Engineer: The target is a HIT domain-containing protein from an Actinomycetes bacterium.

Target sequence: MPDECLFCKLVREGEHVGKTDGFVAIRDANPKAETHLLVLPERHVDTFRDVAAFPPHEAKRMLDFVAETARDAGLSDYRVVVNVGERAGQTIFHLHWHVLGGRVSGMPV

Starting nanobody, numbered sequentially along the chain: QVQLVETGGGLVQPGGSLRLSCTASGFTIRHAQVTWYRQAPGKQRELVAVISRNGGRTNYTDSVRGRFTISRDNTKNMVYLQMNSLKPEDTAVYYCNVYPLVSWGQGTQVTVSS

Folding the sequences together gives this model.
Amino acid sequence: MPDECLFCKLVREGEHVGKTDGFVAIRDANPKAETHLLVLPERHVDTFRDVAAFPPHEAKRMLDFVAETARDAGLSDYRVVVNVGERAGQTIFHLHWHVLGGRVSGMPV
Amino acid sequence: QVQLVETGGGLVQPGGSLRLSCTASGFTIRHAQVTWYRQAPGKQRELVAVISRNGGRTNYTDSVRGRFTISRDNTKNMVYLQMNSLKPEDTAVYYCNVYPLVSWGQGTQVTVSS
């Protein structure tokens, strides 16, 4: 659908490395670390500023899924990053969490 | 199928102008910052110009500032690069992209020679 954002499309039709109710994990197409995953909600929320859009149970499930995604990828040590706004490096305005493990090639991702 | 297609390249004389187009299909670009890149033979791909999702912010690499203008039309799902005062060093294959994106397009060749 031409009005669908890239991440909405990848949530719906893309290859997922993990999924829970309301959230998916995908690989970053331009990885900045040996393991670089993105966790994103199925609902379109522009930025971290807008997290109030999530009911408390859903917000908890999001945080738990970020940690679960790292664990399922075999990461014991990792970085979790959310870029908020264009000047902070956010290029796609659909909330997404970076999970970075192994050798990191660029920051702040 | 998610796709970005670059068009509008060609052969021009120094001082000439070209307008490149980046057409997105399979998704809307209205939620994304879009970047034009270029790659000259034997060199790494370099950033040329960046435009915010609503067009309110643009930025350019120093070598093209004042000569190139990036713009977008979200209703047509397109981004443009107006290239004026072209120089031989602007010769390259030009690509547009949206981070993160699965793959690069074919690009469009720009050749500036007398």

Analyst: All structures and effects here are predicted, and none rests on a binding measurement.

Engineer: The binder's H31, in CDR1, lies against target C5 and H44 and shares a backbone hydrogen bond with F93. Does H31Y weaken or strengthen the association?

Analyst: It strengthens it in the prediction, so this mutant becomes the baseline. Tyrosine keeps those contacts and also leans on target F93. Its larger ring probably fills the space better.

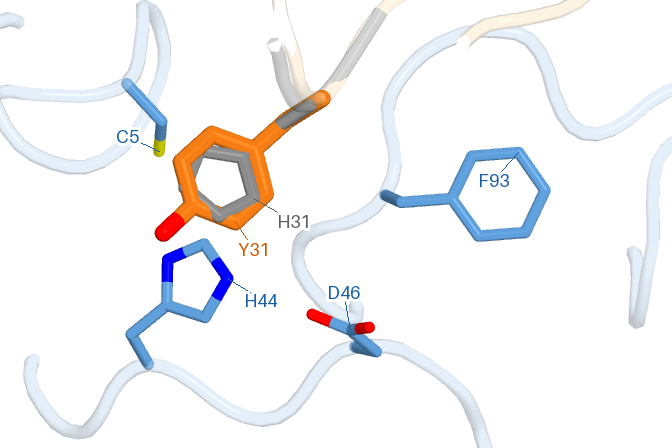
H31Y beside target C5, H44, D46 and F93, with the old side chain gray, the new one orange and target residues blue. Throughout, dashed lines are the polar contacts of just the one model drawn; only those that persist from model to model count as bonds in the text.

Engineer: N54 in the binder's CDR2 has no consistent partner, while P100 in CDR3 touches and hydrogen-bonds to target N30. Does N54S with P100A weaken the interaction?

Analyst: No, the modelled interaction tightens, and both carry forward. S54 grazes target E86, A100 meets F7, and the binder's Y99 picks up a backbone bond to N30. Removing proline may let CDR3 settle differently, though either substitution could be responsible.

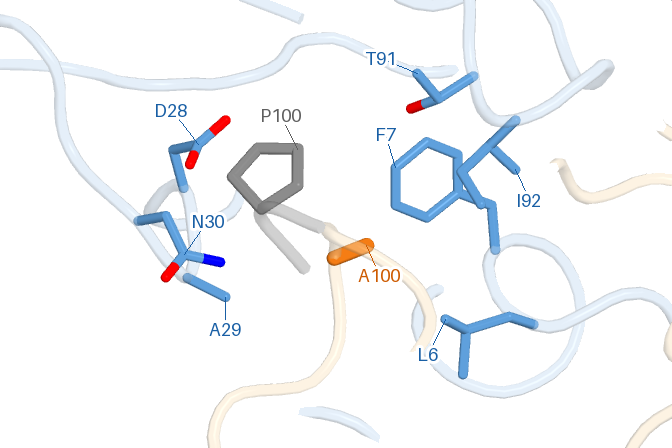
P100A near target L6, F7, N30 and I92.

Engineer: The binder's Y31 contacts target C5, H44 and F93, and R57 in CDR2 presses against the like-charged target R87. Weaker or stronger with Y31H and R57Y?

Analyst: Predicted weaker, so the baseline stays. Histidine keeps the same partners, even F93, while Y57 only brushes target E86. Giving up the earlier tyrosine plausibly costs something, but the contacts don't settle it.

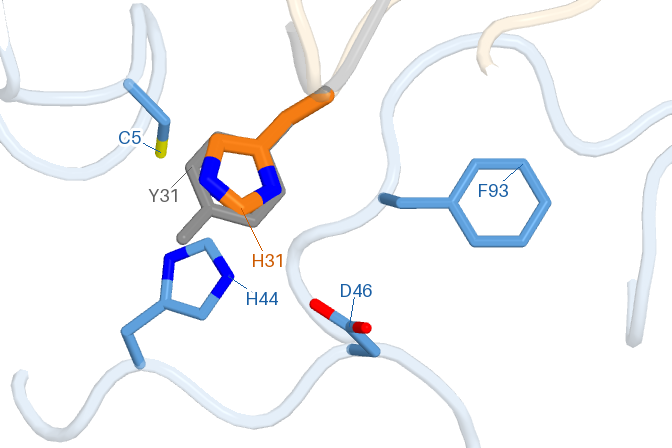
Y31H beside target C5, H44 and F93.

Engineer: In CDR1, A32 skims target T91 and I92, while Q33 touches T91 and bonds to it backbone to backbone. Is A32V with Q33E expected to increase affinity?

Analyst: No, a decrease is expected. Valine reaches target I92 and glutamate keeps the T91 contacts. Elsewhere, binder G26 loses its bond to target K9 and binder N77 leaves M1, but the local contacts offer no explanation.

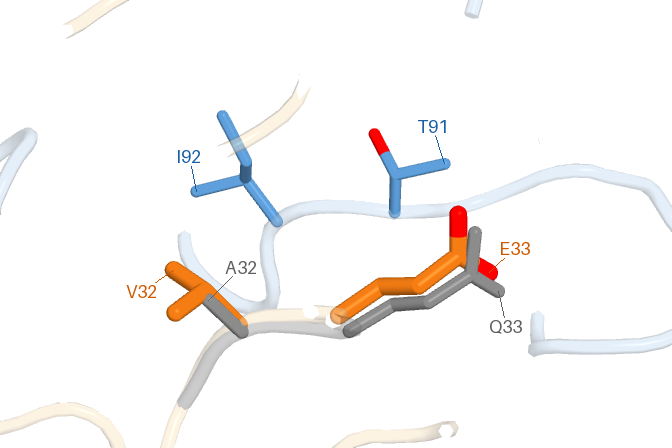
A32V and Q33E beside target T91 and I92.

Engineer: Back to the binder's Y31, among target C5, H44 and F93. How should Y31W rank against the baseline?

Analyst: Below it in predicted binding. Tryptophan retains C5, H44 and the backbone bond, but rests on D46 instead of F93. CDR3 also loses contacts with target A29 and N30. The double ring may be too bulky to sit as tyrosine does.

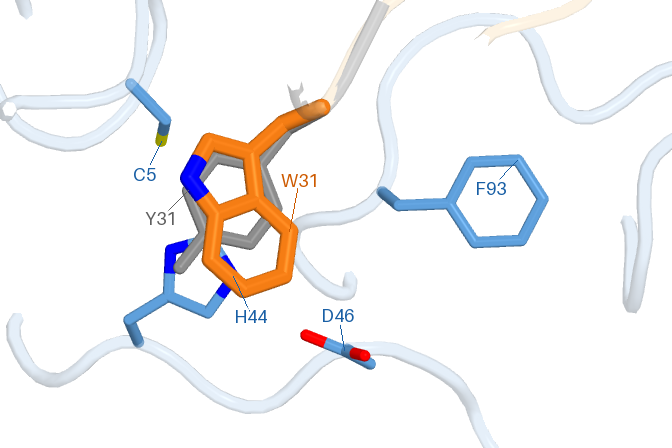
Y31W beside target C5, H44, D46 and F93.

Engineer: F27 in CDR1 rests on target L6. R53 in CDR2 forms a salt bridge with target D46, makes a backbone bond with E86 and touches F93. What happens to binding with F27Q and R53D?

Analyst: It likely falls sharply, and the complex cannot be modelled reliably. Glutamine removes a hydrophobic partner for L6, and aspartate would bring negative charge near D46 and E86. Either could be damaging.

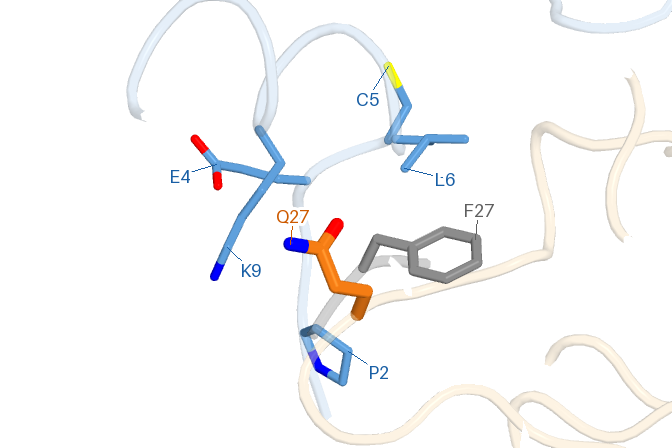
F27Q, laid onto the baseline's pose, near target C5, L6 and K9.

Engineer: The binder's T28, in CDR1, touches target D3 and E4, with a backbone bond to E4. Does T28F, together with R53K at the salt bridge to target D46, weaken or strengthen the association?

Analyst: It is predicted to weaken it. F28 keeps E4 but leaves D3, and K53 loses the bridge, although binder R30 gains one with target D3. An aromatic ring may suit this acidic stretch poorly, but its effect isn't isolated.

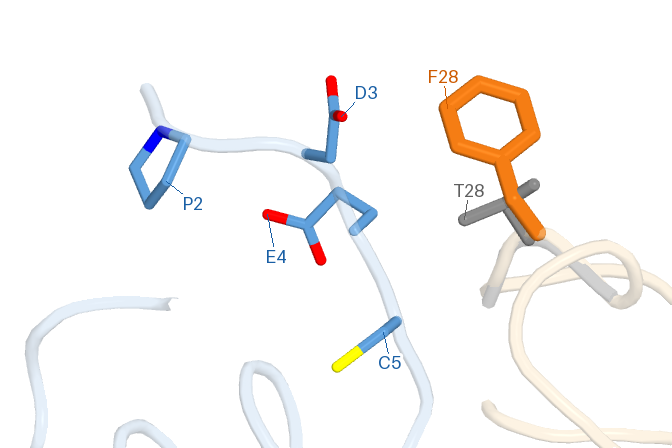
T28F beside target P2, D3, E4 and C5.

Engineer: Take R53K with R57H, replacing the binder's arginines that face target D46 and R87. Does that weaken the interaction?

Analyst: No, the computed interaction is essentially unaffected, and the baseline stands. K53 keeps target E86 and F93 without the salt bridge, while H57 only skirts E86 and R87. Either the bridge matters little or relief of the repulsion at R87 offsets its loss.

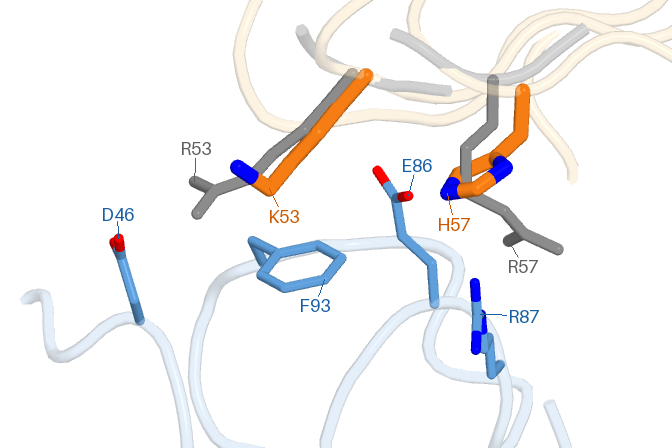
R53K and R57H near target D46, E86, R87 and F93.

Engineer: Y99 in CDR3 touches target N30 and V109, with a backbone bond to N30. Weaker or stronger with Y99F plus R53K, again at the D46 bridge?

Analyst: Weaker, by prediction. K53 lacks the bridge, and F99 trades its partners for target T91 and H98, while binder A100 leaves F7. Since lysine was tolerated in the previous pairing, I suspect position 99, which may need a polar tip.

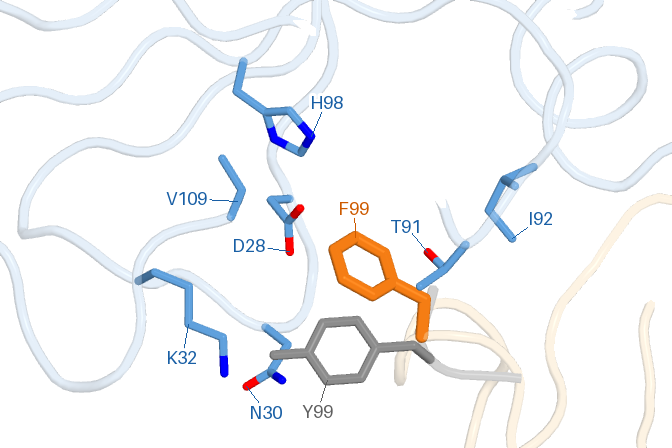
Y99F near target N30, T91, H98 and V109.

Engineer: The binder's F27 sits on target L6, and its A100 on F7. Is F27L with A100G expected to increase affinity?

Analyst: No, a decrease is expected. Leucine still reaches L6, but glycine loses F7. Binder V2 also leaves L6, and Y99 loses its bond to target N30. Smaller side chains probably cover this hydrophobic patch less well, and glycine may loosen CDR3.

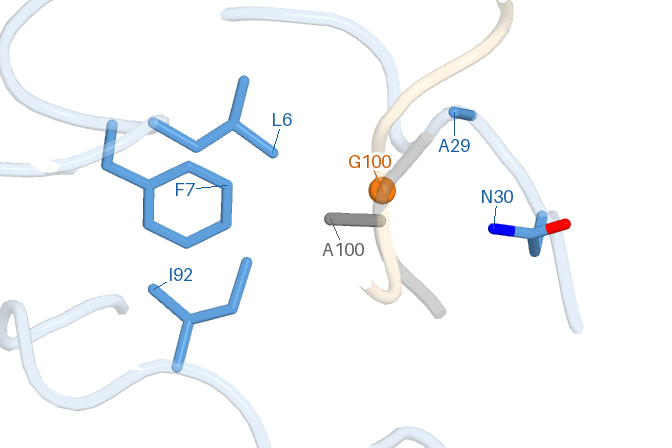
A100G near target L6, F7, A29 and N30.

Engineer: V98 in CDR3 lightly touches target L6 and I92. How should V98S rank when paired with R53K, at the arginine contacting target D46, E86 and F93?

Analyst: Far below the baseline in predicted binding. K53 retains only F93, and serine just grazes I92. R53K has appeared without so large a drop, which suggests that valine supports the loop or its hydrophobic surroundings more than its slight contacts imply.

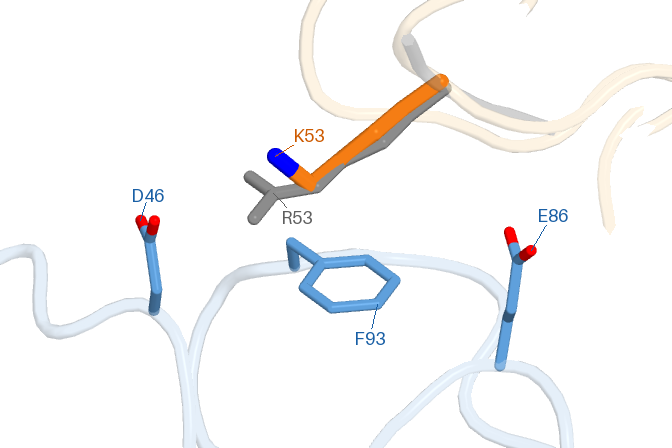
R53K near target D46, E86 and F93.

Engineer: F27 in CDR1 and L101 in CDR3 both lie against target L6. What happens to binding with F27Y and L101T?

Analyst: It likely stays put, so neither is kept. Y27 holds L6 and adds target K9, while T101 moves to F7. Backbone bonding to target N30 passes from binder Y99 to A100. The retained aromatic ring and these exchanges may preserve the overall fit.

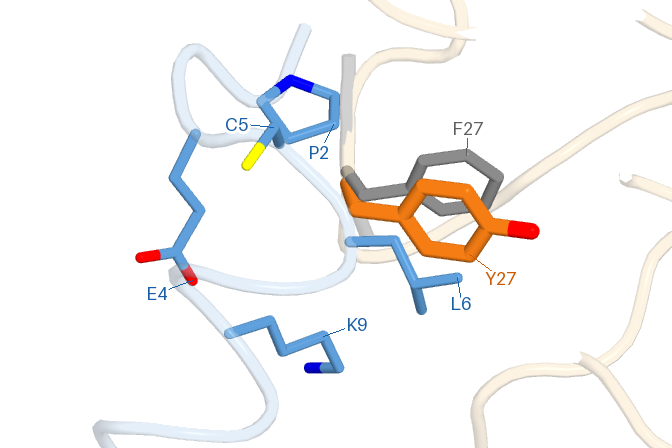
F27Y near target C5, L6 and K9.

Engineer: Does R53Y alone, replacing the binder's arginine at target D46, E86 and F93, weaken or strengthen the association?

Analyst: Neither, in the prediction. Tyrosine lies against E86 and F93 with no salt bridge. Positive charge therefore seems dispensable here, at least when a ring covers F93.

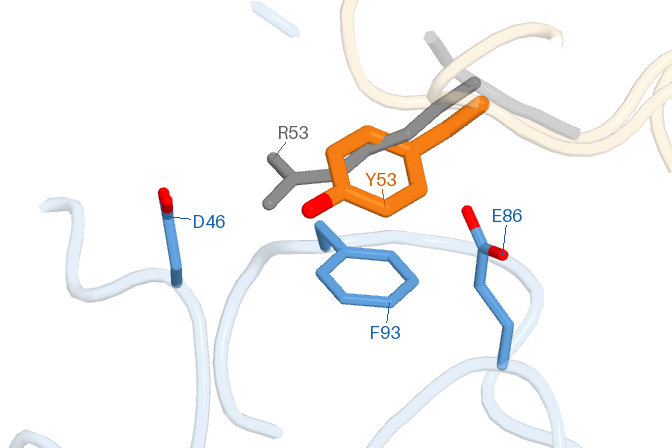
R53Y near target D46, E86 and F93.

Engineer: V102 in CDR3 touches target A29. Does V102I weaken the interaction?

Analyst: No, the modelled interaction is about the same, and valine stays. Isoleucine leaves A29 and brushes target L6, while binder Y99 loses its backbone bond to N30. Those contacts apparently contribute little here.

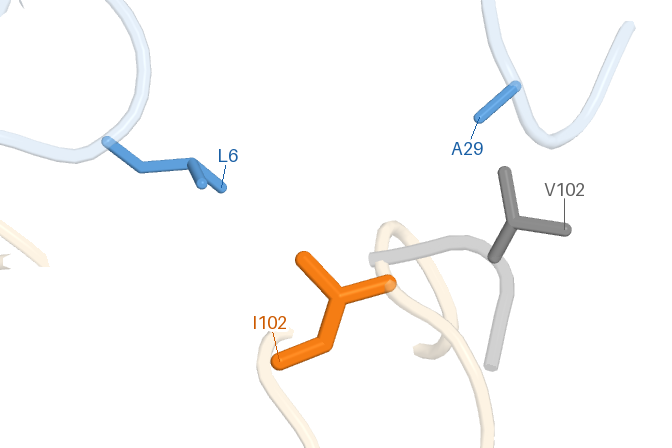
V102I near target L6 and A29.

Engineer: The binder's R53 still bridges to target D46, and R57 still abuts target R87. Weaker or stronger with R53H and R57L?

Analyst: Predicted stronger, making this the baseline. H53 keeps target F93, and L57 lies along E86 and R87. Binder S52 now touches E86, and S54 hydrogen-bonds to it. Leucine plausibly fits against the aliphatic parts of those target side chains without repulsion, though the credit belongs to the pair.

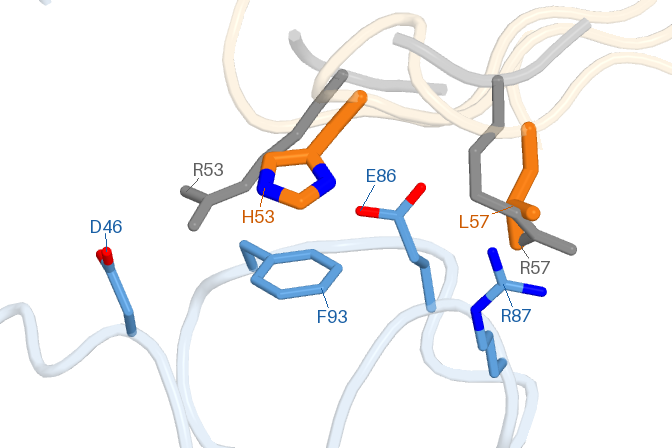
R53H and R57L near target D46, E86, R87 and F93.

Engineer: On this baseline, the binder's A32 still skims target T91 and I92, and Q33 still bonds to T91. Is A32V with Q33E expected to increase affinity now?

Analyst: No, no change is expected, and neither is adopted. Valine again reaches I92, and glutamate preserves the backbone bond. This time nothing is lost elsewhere, so the pair's effect seems to depend on the surrounding design.

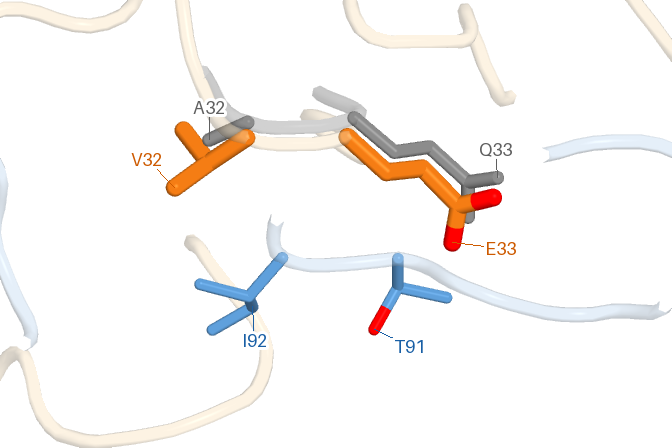
A32V and Q33E beside target T91 and I92.

Engineer: The binder's F27 covers target L6, and Y31 meets C5, H44 and F93. How should F27E with Y31I rank?

Analyst: Far below the baseline in the prediction, with no trustworthy docked structure. Both aromatic rings are gone, with a charge introduced beside L6 and a branched side chain replacing the flat tyrosine. Either could disrupt CDR1's fit.

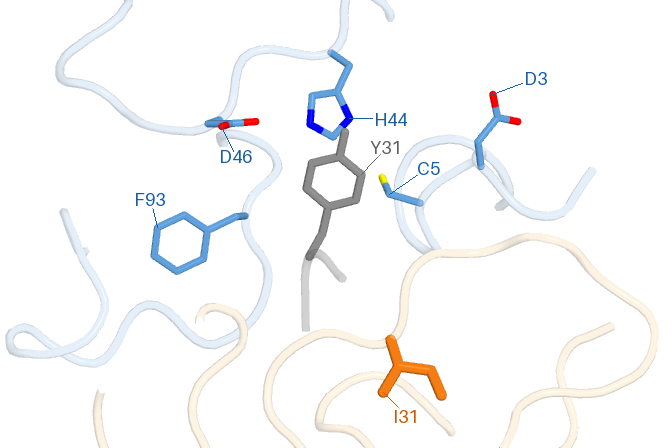
Y31I, laid onto the baseline's pose, near target C5, H44 and F93.

Engineer: The binder's Y99 now touches and hydrogen-bonds to target D28 and N30, while A32 remains in faint contact with T91 and I92. What happens to binding with A32V and Y99E?

Analyst: It likely goes up, and both join the baseline. V32 rests on target I92. E99 gives up D28, keeps N30, and adds a salt bridge with target K32 and a hydrogen bond to T91. These polar links are a plausible source of the gain, but valine may contribute too.

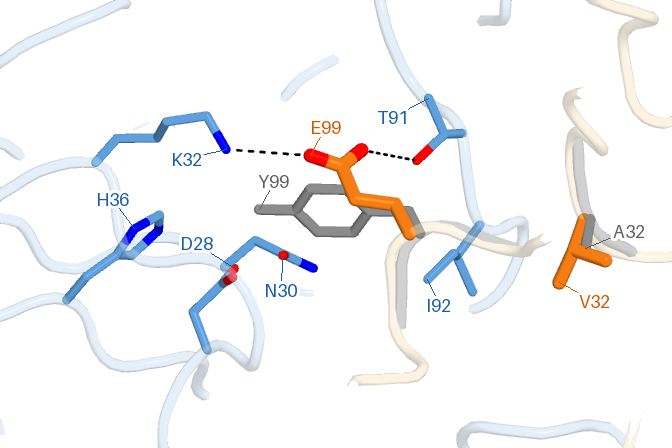
A32V and Y99E near target N30, K32, T91 and I92.

Engineer: S52 in CDR2 touches and hydrogen-bonds to target E86. Does S52R weaken or strengthen the association?

Analyst: It is predicted to weaken it greatly, so serine stays. Arginine still touches E86 but bonds to its backbone, forming no salt bridge. The contacts don't account for so large a loss, though crowding or the nearby positive target R87 might.

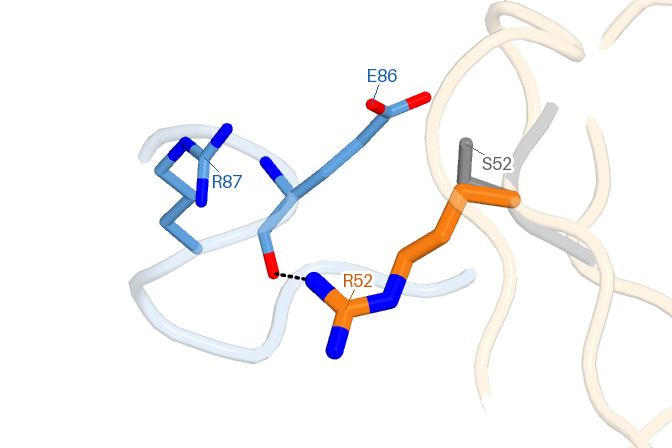
S52R beside target E86 and R87.

Engineer: Which design comes out best overall?

Analyst: The one carrying H31Y, A32V, R53H, N54S, R57L, Y99E and P100A. Its interface is confidently modelled, and its predicted binding is far better than the starting nanobody's.

Final sequence: QVQLVETGGGLVQPGGSLRLSCTASGFTIRYVQVTWYRQAPGKQRELVAVISHSGGLTNYTDSVRGRFTISRDNTKNMVYLQMNSLKPEDTAVYYCNVEALVSWGQGTQVTVSS

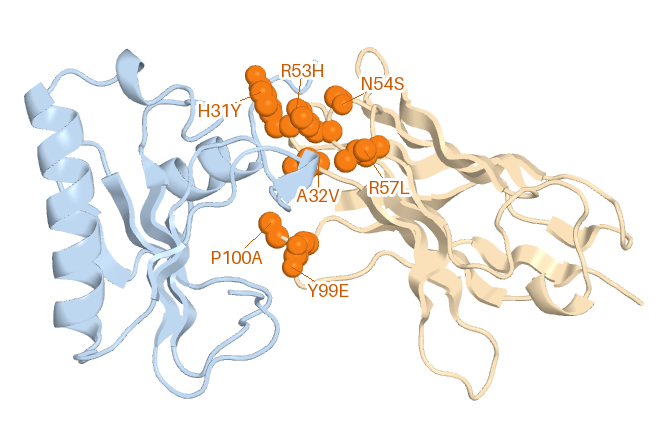
The whole final complex, with the target pale blue, the binder pale orange and side chains that differ from the start as orange spheres.

Engineer: What does this target want from a binder?

Analyst: The predictions favor hydrophobic cover for target L6 and F7, supplied by an aromatic ring at binder position 27 along with V2, A100 and L101. Tyrosine is preferred at 31, among target C5, H44 and F93. Backbone bonds from binder T28, Y31 and Q33 hold CDR1 to target E4, F93 and T91, with V32 against I92.

In CDR2, they favor serines at 52 and 54 bonding to target E86, histidine at 53 over F93, and uncharged leucine at 57 beside R87. In CDR3, they favor keeping V98 and placing glutamate at 99, within reach of target N30, K32 and T91.

They argue most directly against tryptophan at binder position 31 and arginine at 52. On the less certain evidence of paired substitutions, they also disfavor glutamine or glutamate at 27, phenylalanine at 28 or 99, aspartate at 53, serine at 98 and glycine at 100.